Redesigning a nanobody against a Streptomonospora DUF4873 protein

The target, a DUF4873 domain-containing protein from Streptomonospora litoralis: MSGMGDGEEEYRGPATLVAGGVEASVEAHLAGHFDPLVGAYRWVGRVSPDPAADAAYAAGDTAVVLRTPEGHEGEGRLAEANVWGGYRVVGTGTPPFAVPHVVPGED

The starting nanobody: QVQLQESGGGLVQPGGSLRLSCAASGTGFRLFYMGWYRQAPGKERELVASIFSKSFIEYAESVEGRFTISRDNVKNTLYLQMNSLKPEDTAMYYCRDEDTESWGQGTQVTVSS

Folding the sequences together gives this model.
Amino acid sequence: MSGMGDGEEEYRGPATLVAGGVEASVEAHLAGHFDPLVGAYRWVGRVSPDPAADAAYAAGDTAVVLRTPEGHEGEGRLAEANVWGGYRVVGTGTPPFAVPHVVPGED
Amino acid sequence: QVQLQESGGGLVQPGGSLRLSCAASGTGFRLFYMGWYRQAPGKERELVASIFSKSFIEYAESVEGRFTISRDNVKNTLYLQMNSLKPEDTAMYYCRDEDTESWGQGTQVTVSS
């Protein structure tokens, strides 16, 4: 029995990845939650394979922006690709998806 | 800073099951992005499963449907339930804290008839 409000958010759908100054359309699976110990929102995801991500990663230019259709943007970093070439993206701070307001008294 | 210790490996017949545990200790251990990796002889270490949250769990295609990653935040323990084991699953299994990039020492899984 565990009672907790974890405040986790998830996004699955299309996104724009800006990598190495190039915009690319990708499919993204993203998730995040607020980390009270750091005092910041933390998020992670996987984006579908795209040549722009390949080129940026190969060049060591791993800073990226993800944007979802509602206009939310998040700054992140490319990490390793999986065996199908889809890159992991991690970020701290503003996520590229909507975060609902905090319910008072929930932790 | 975080220290990770795997356990639960062993020798098992094809079709059998094992449950691996990864106990986390150290100062400031917190809610975590964790993964299980494995390395077979002569091969590179590969991601088996990772967990960021209930909504973000990933599995390698080769283990999908057979393995389940989970964690117990009260015990600070990461788990990998491995069912329907195959000889191809034979490897040293490592847990990893994806935030600190810290590795455990590994636990051997051997699937042989």

The site is mostly beta strand, with small or nonpolar target residues (A31, G32, V44) among acids (E8, E10, E80) and arginines (R42, R46, R88). The nanobody meets it with all three CDR loops. Numbering is sequential along each chain, with no antibody scheme applied.

All structures and outcomes here are computed, and none has been checked by experiment. Each mutant makes one substitution in the running best, initially the starting nanobody, and is compared with it.

S53R, in CDR2, is predicted to weaken binding. The serine hydrogen bonds to the target's E8, and although arginine seems a natural partner for an acid, the mutant has no reliable pose. Opposite charge alone is apparently not enough here.

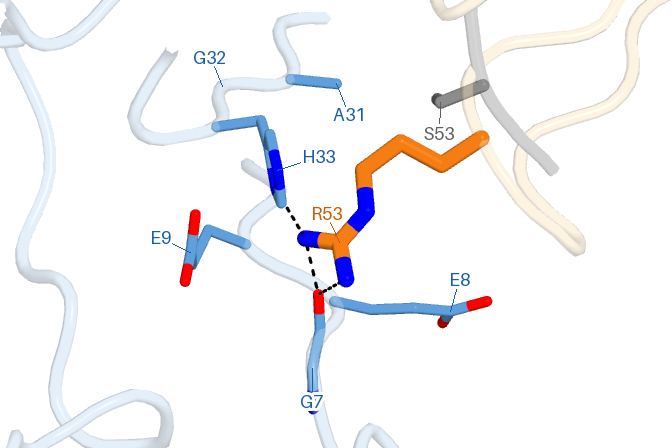
S53R near target E8, E9 and H33, with the old side chain gray, the new one orange and target residues blue. Dashes in these pictures mark polar contacts in a single prediction; a bond that most other predictions lack is treated as absent in the text.

S53H comes out ahead in the prediction and becomes the running best. Histidine stays against the target's E8 but hydrogen bonds to its H33 instead. Elsewhere, binder E58 gains a hydrogen bond to target H29, and the L47 backbone gains one to target W84. A compact ring may fit this spot better than a long, flexible chain.

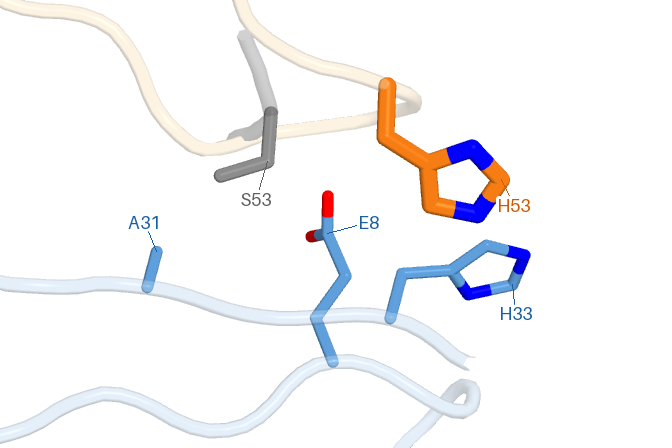
S53H with target E8, A31 and H33.

F56V, also in CDR2, is predicted to weaken binding sharply. The phenylalanine lies across the target's E10, H29, L30, A31 and V44. Valine is probably too short to cover that surface, and no convincing complex emerges.

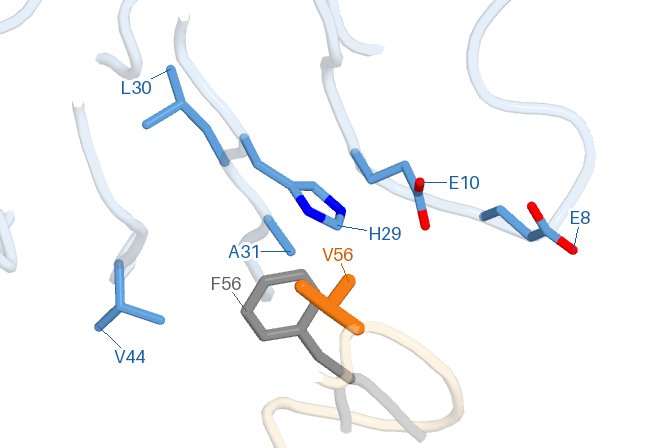
F56V with target E10, H29, L30, A31 and V44.

R96L, in CDR3, falls far behind in the prediction. In the running best, this arginine forms a salt bridge with the target's E80. Leucine has no charge to offer the acid, which may be why the nanobody's placement becomes uncertain.

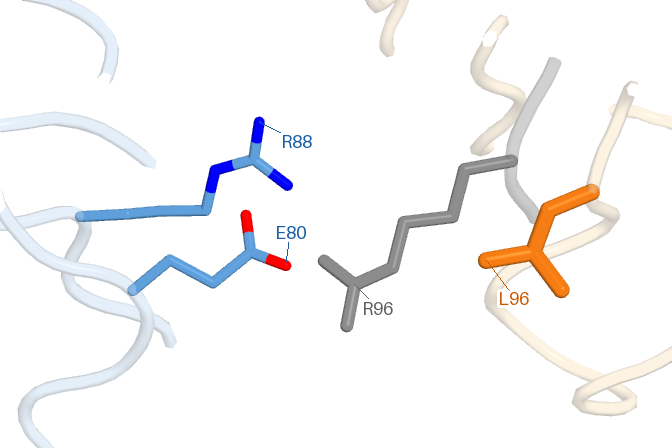
R96L with target E80 and R88.

E98K is expected to weaken binding greatly, too. This CDR3 glutamate pairs with the target's R88, so lysine would turn attraction into repulsion. The mutant finds no dependable position on the target.

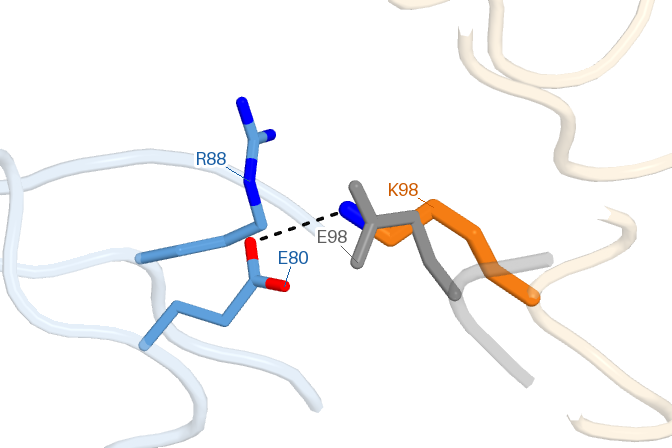
E98K with target E80 and R88.

Back in CDR2, S55Y comes out far behind in the prediction. Serine hydrogen bonds to the target's E8 through both backbone and side chain, while tyrosine keeps only the backbone bond. Binder H53 also loses touch with E8, and F56 with target E10. The bulky ring seems to disturb the loop, and a new contact between binder E46 and target V83 does not compensate.

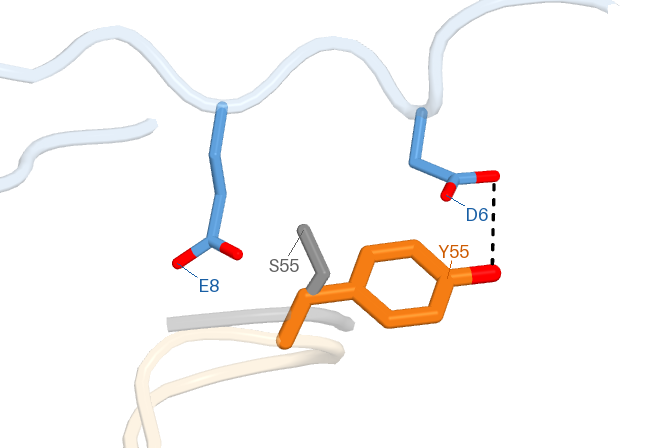
S55Y with target D6 and E8.

E58D is predicted to weaken binding substantially. This CDR2 glutamate forms a salt bridge with the target's R46, hydrogen bonds to H29 and rests against W84. Aspartate keeps the charge but is one carbon shorter, perhaps too short for these partners, and the docking becomes unreliable.

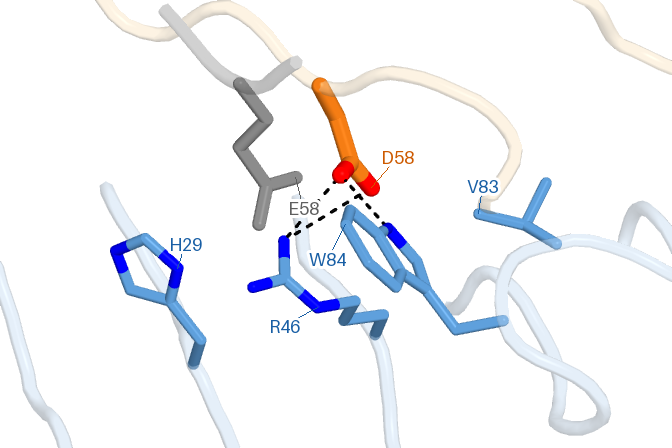
E58D with target H29, R46 and W84.

F52L comes out behind in the prediction. The CDR2 phenylalanine covers the target's A31, G32, H33 and V44, whereas leucine touches L30 and A31 in a shifted pose. Binder F32 moves onto A31 and G32, and Y33 hydrogen bonds to target R46, but binder R30 loses its salt bridge to target D35. The new contacts apparently do not repay the losses.

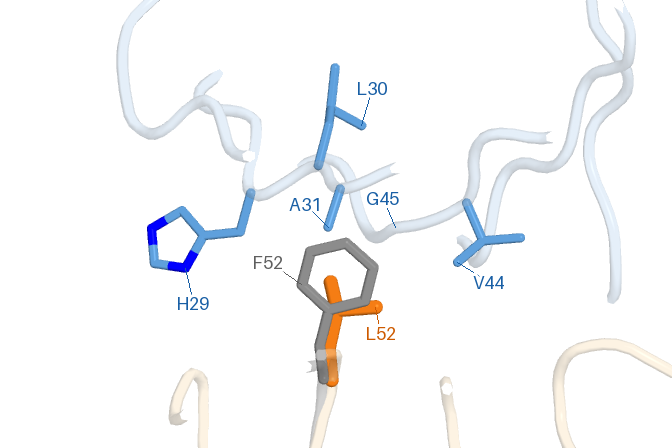
F52L with target L30, A31 and V44, the old binder laid onto the new pose.

Y33F, in CDR1, is predicted to weaken binding severely. The tyrosine sits against the target's V44 and R88 and hydrogen bonds to the latter. Removing just the hydroxyl leaves no credible pose, suggesting that this bond matters.

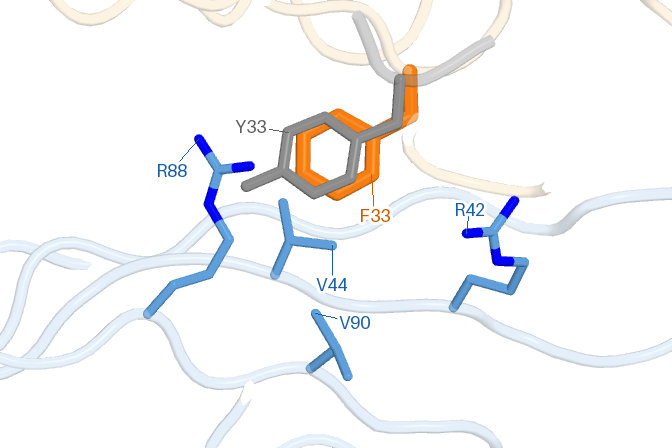
Y33F with target V44, R88 and V90.

E98D lands far behind in the prediction. Unlike lysine, aspartate could in principle keep the salt bridge to the target's R88, yet this complex is also poorly defined. The position seems to need glutamate's reach as well as its charge.

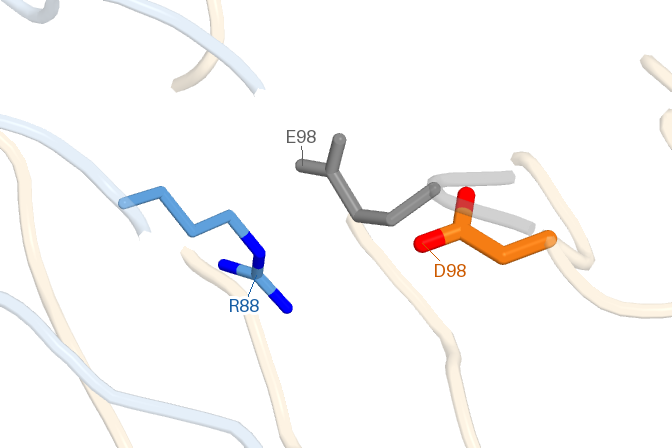
E98D with target R88.

F29S is predicted to weaken binding. Neither side chain makes a lasting target contact, though the mutant loses the distant hydrogen bond from the binder's L47 backbone to target W84. The contacts offer no direct explanation, but phenylalanine may support the shape of CDR1.

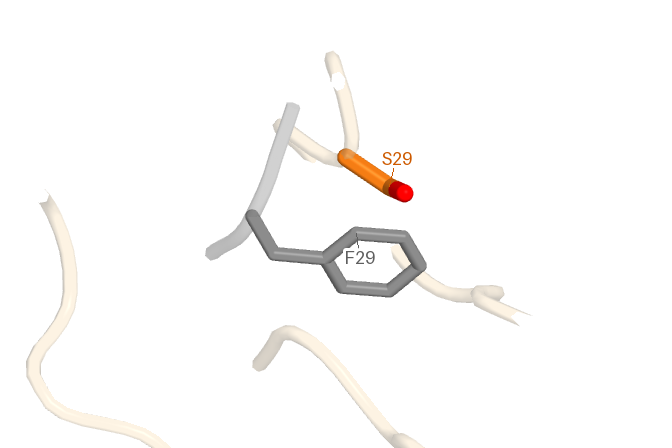
F29S, with no target residue close enough to be drawn.

Next door, R30N comes out behind in the prediction. Arginine forms a salt bridge with the target's D35 and touches L37, though it lies near the like-charged R42. Asparagine keeps the L37 contact and avoids that repulsion, but makes only a hydrogen bond to D35. Other contacts reshuffle, and the L47 backbone bond is lost again. The salt bridge appears to be worth the nearby repulsion.

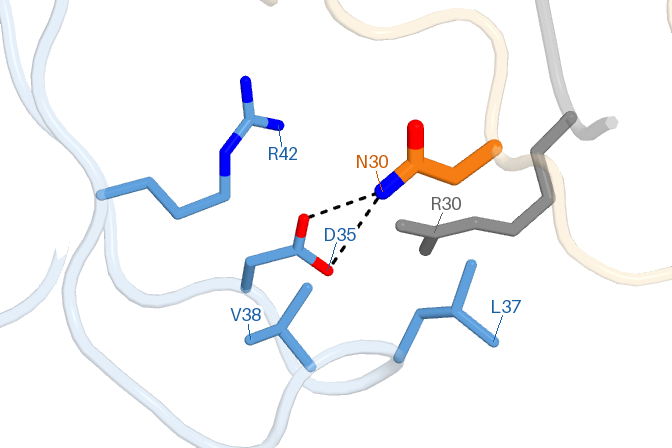
R30N with target D35, L37 and R42.

With R30L, binding is predicted to weaken greatly, and no trustworthy pose remains. Leucine might suit the target's L37 but cannot bond to D35 at all. The order of arginine, then asparagine, then leucine fits a need for a polar partner to that acid.

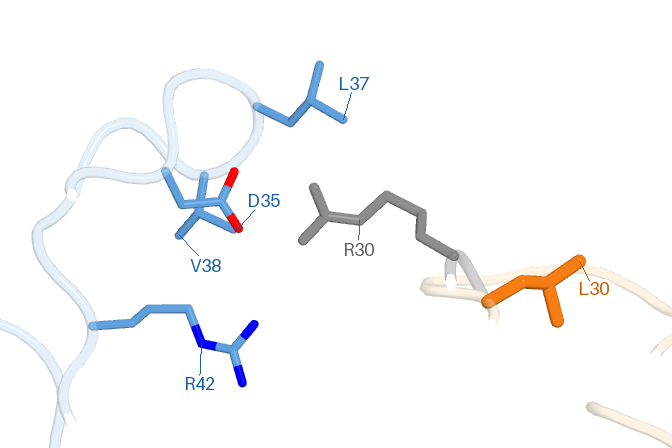
R30L with target D35, L37 and R42, the mutant laid onto the earlier design's pose.

E58Q comes out far behind in the prediction, with its docking unresolved. Glutamine has glutamate's length and could still hydrogen bond to the target's H29, but cannot form the salt bridge to R46. Together with E58D, this suggests that both length and charge count.

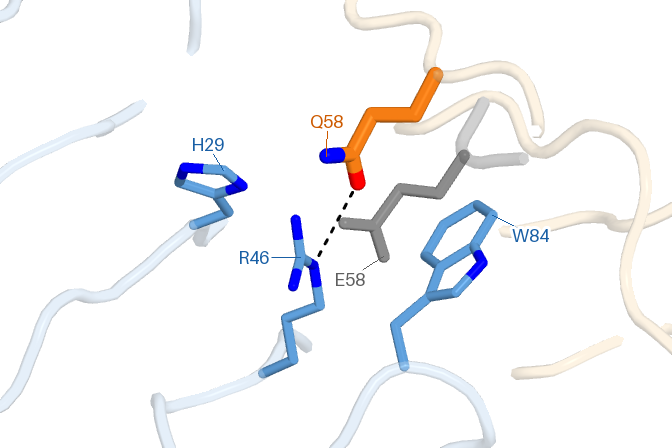
E58Q with target H29, R46 and W84.

Y33L is predicted to weaken binding markedly and yields no clear arrangement of the two proteins. Leucine gives up both the ring that meets the target's V44 and the hydroxyl that bonds to R88. As with Y33F, a purely hydrophobic side chain seems insufficient.

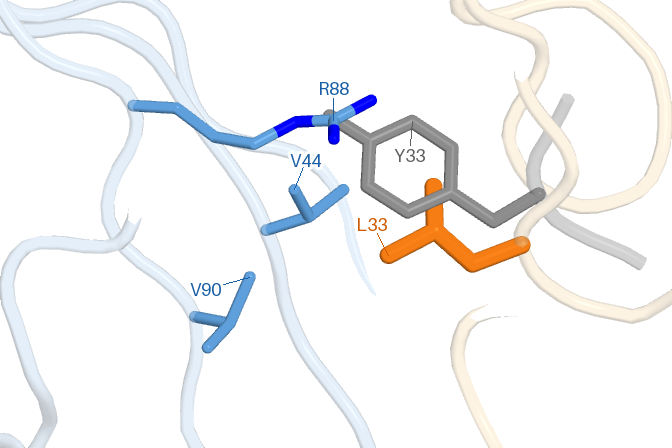
Y33L with target V44, R88 and V90.

F52T is predicted to strengthen binding and joins H53 in the running best. The pose shifts, and threonine leaves phenylalanine's patch to touch and hydrogen bond to the target's E10. Binder F32 takes over target A31 and G32, while binder R30 leaves D35, L37 and the repulsive R42 for a salt bridge with target E8. Leucine also shifted the pose, so the difference may lie in threonine's hydroxyl and R30's new partner.

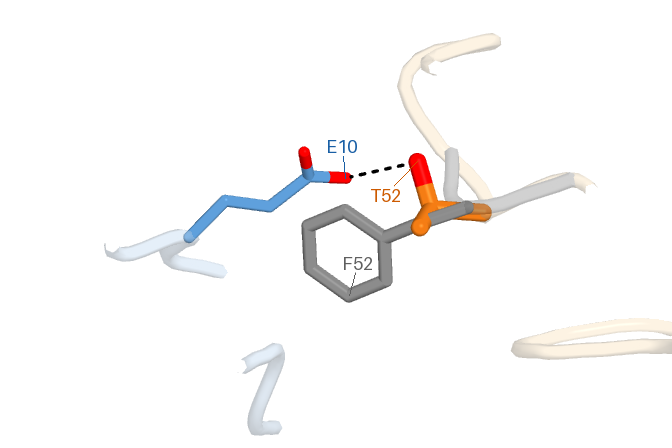
F52T with target E10, the old binder laid onto the new pose.

F56Y falls far behind in the prediction. In the shifted pose, phenylalanine lies against the target's R12 and H29. Tyrosine adds only a hydroxyl, yet the complex can no longer be placed with confidence. The contacts do not show why, though room may be tight at the ring's tip.

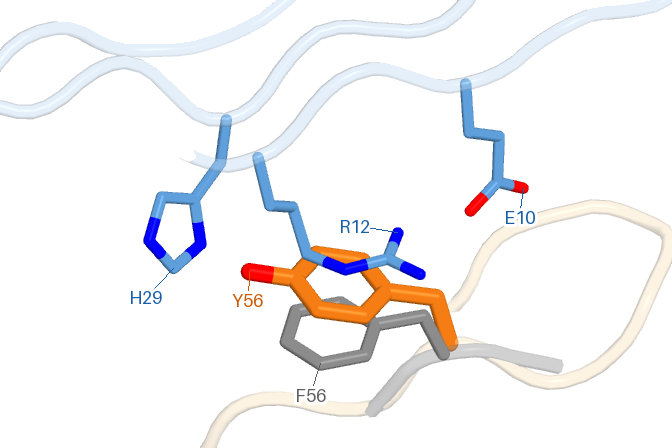
F56Y with target E10, R12 and H29, the mutant laid onto the earlier design's pose.

K54L, in CDR2, is expected to weaken binding heavily. The lysine hydrogen bonds to the backbone of the target's E8 and lies along E10, bonding to it through its own backbone. Leucine lacks the amine and is probably a poor match for this acidic stretch, and the mutant has no settled pose.

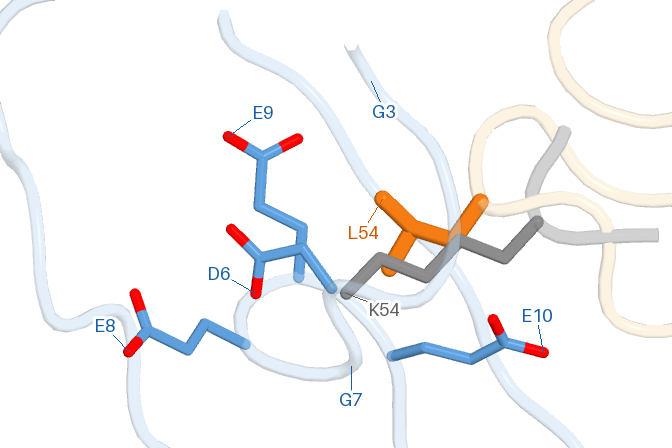
K54L with target D6, E8, E9 and E10.

H53W comes out ahead in the prediction and becomes the running best. Histidine by now touches the target's E8 and E10, while tryptophan touches only E8. Binder K54 gains contact with E8, and Y33 stops leaning on target R88 but still hydrogen bonds to it. The broader ring may cover E8 better, although the contacts do not clearly explain the gain.

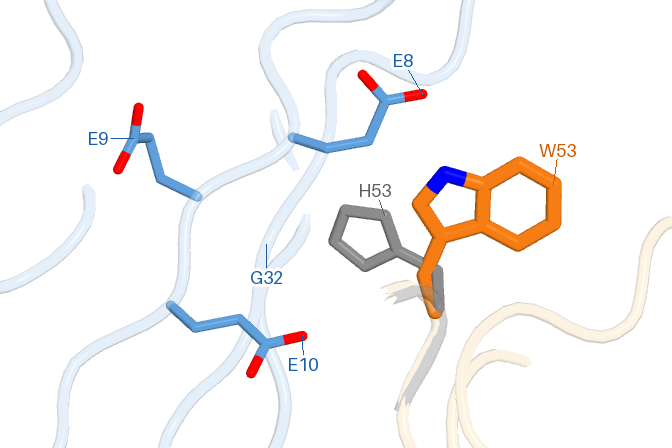
H53W with target E8, E9, E10 and G32.

The best design overall carries F52T and S53W, the latter reached by way of histidine. It comes out far ahead of the start in the prediction, with a confidently modelled interface.

Its sequence: QVQLQESGGGLVQPGGSLRLSCAASGTGFRLFYMGWYRQAPGKERELVASITWKSFIEYAESVEGRFTISRDNVKNTLYLQMNSLKPEDTAMYYCRDEDTESWGQGTQVTVSS

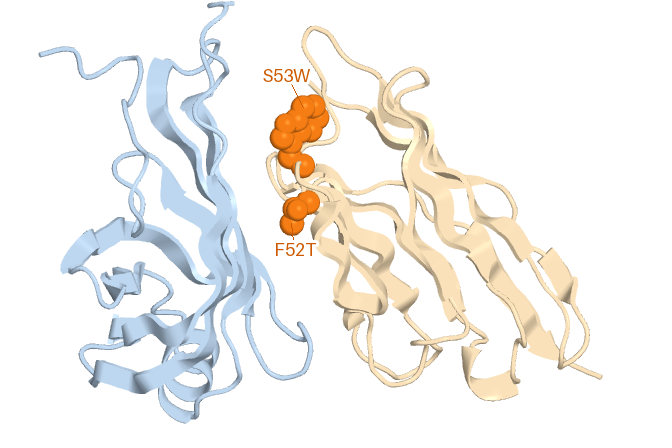
The final complex, with the target pale blue, the binder pale orange and side chains that differ from the start as orange spheres.

Against the target's acidic stretch from D6 to E10, the predictions favor a small hydrogen-bonding threonine at binder position 52, an aromatic ring at 53 and lysine at 54, with R30 forming salt bridges to D6 and E8. In the middle of the site, binder F32 and Y33 cover the small residues around target A31, and an unmodified phenylalanine at 56 meets target R12 and H29.

For the target's arginines, the predictions favor full-length glutamates at 58 and 98, facing R46 and R88, and the Y33 hydroxyl for R88. Binder D99 and E101 pair with target R42 and R77, and framework residues meet the target loop from N82 to W84, though none of these was varied.

The predictions argue against shortening, neutralizing or reversing those glutamates, putting leucine at 30, 33, 52, 54 or 96, placing arginine at 53 or a bulky ring at 55, and replacing F29 with serine. Most of these were tried only before the pose shifted, but they suggest that this target wants polar groups with the right charge and reach, which hydrophobic bulk does not replace.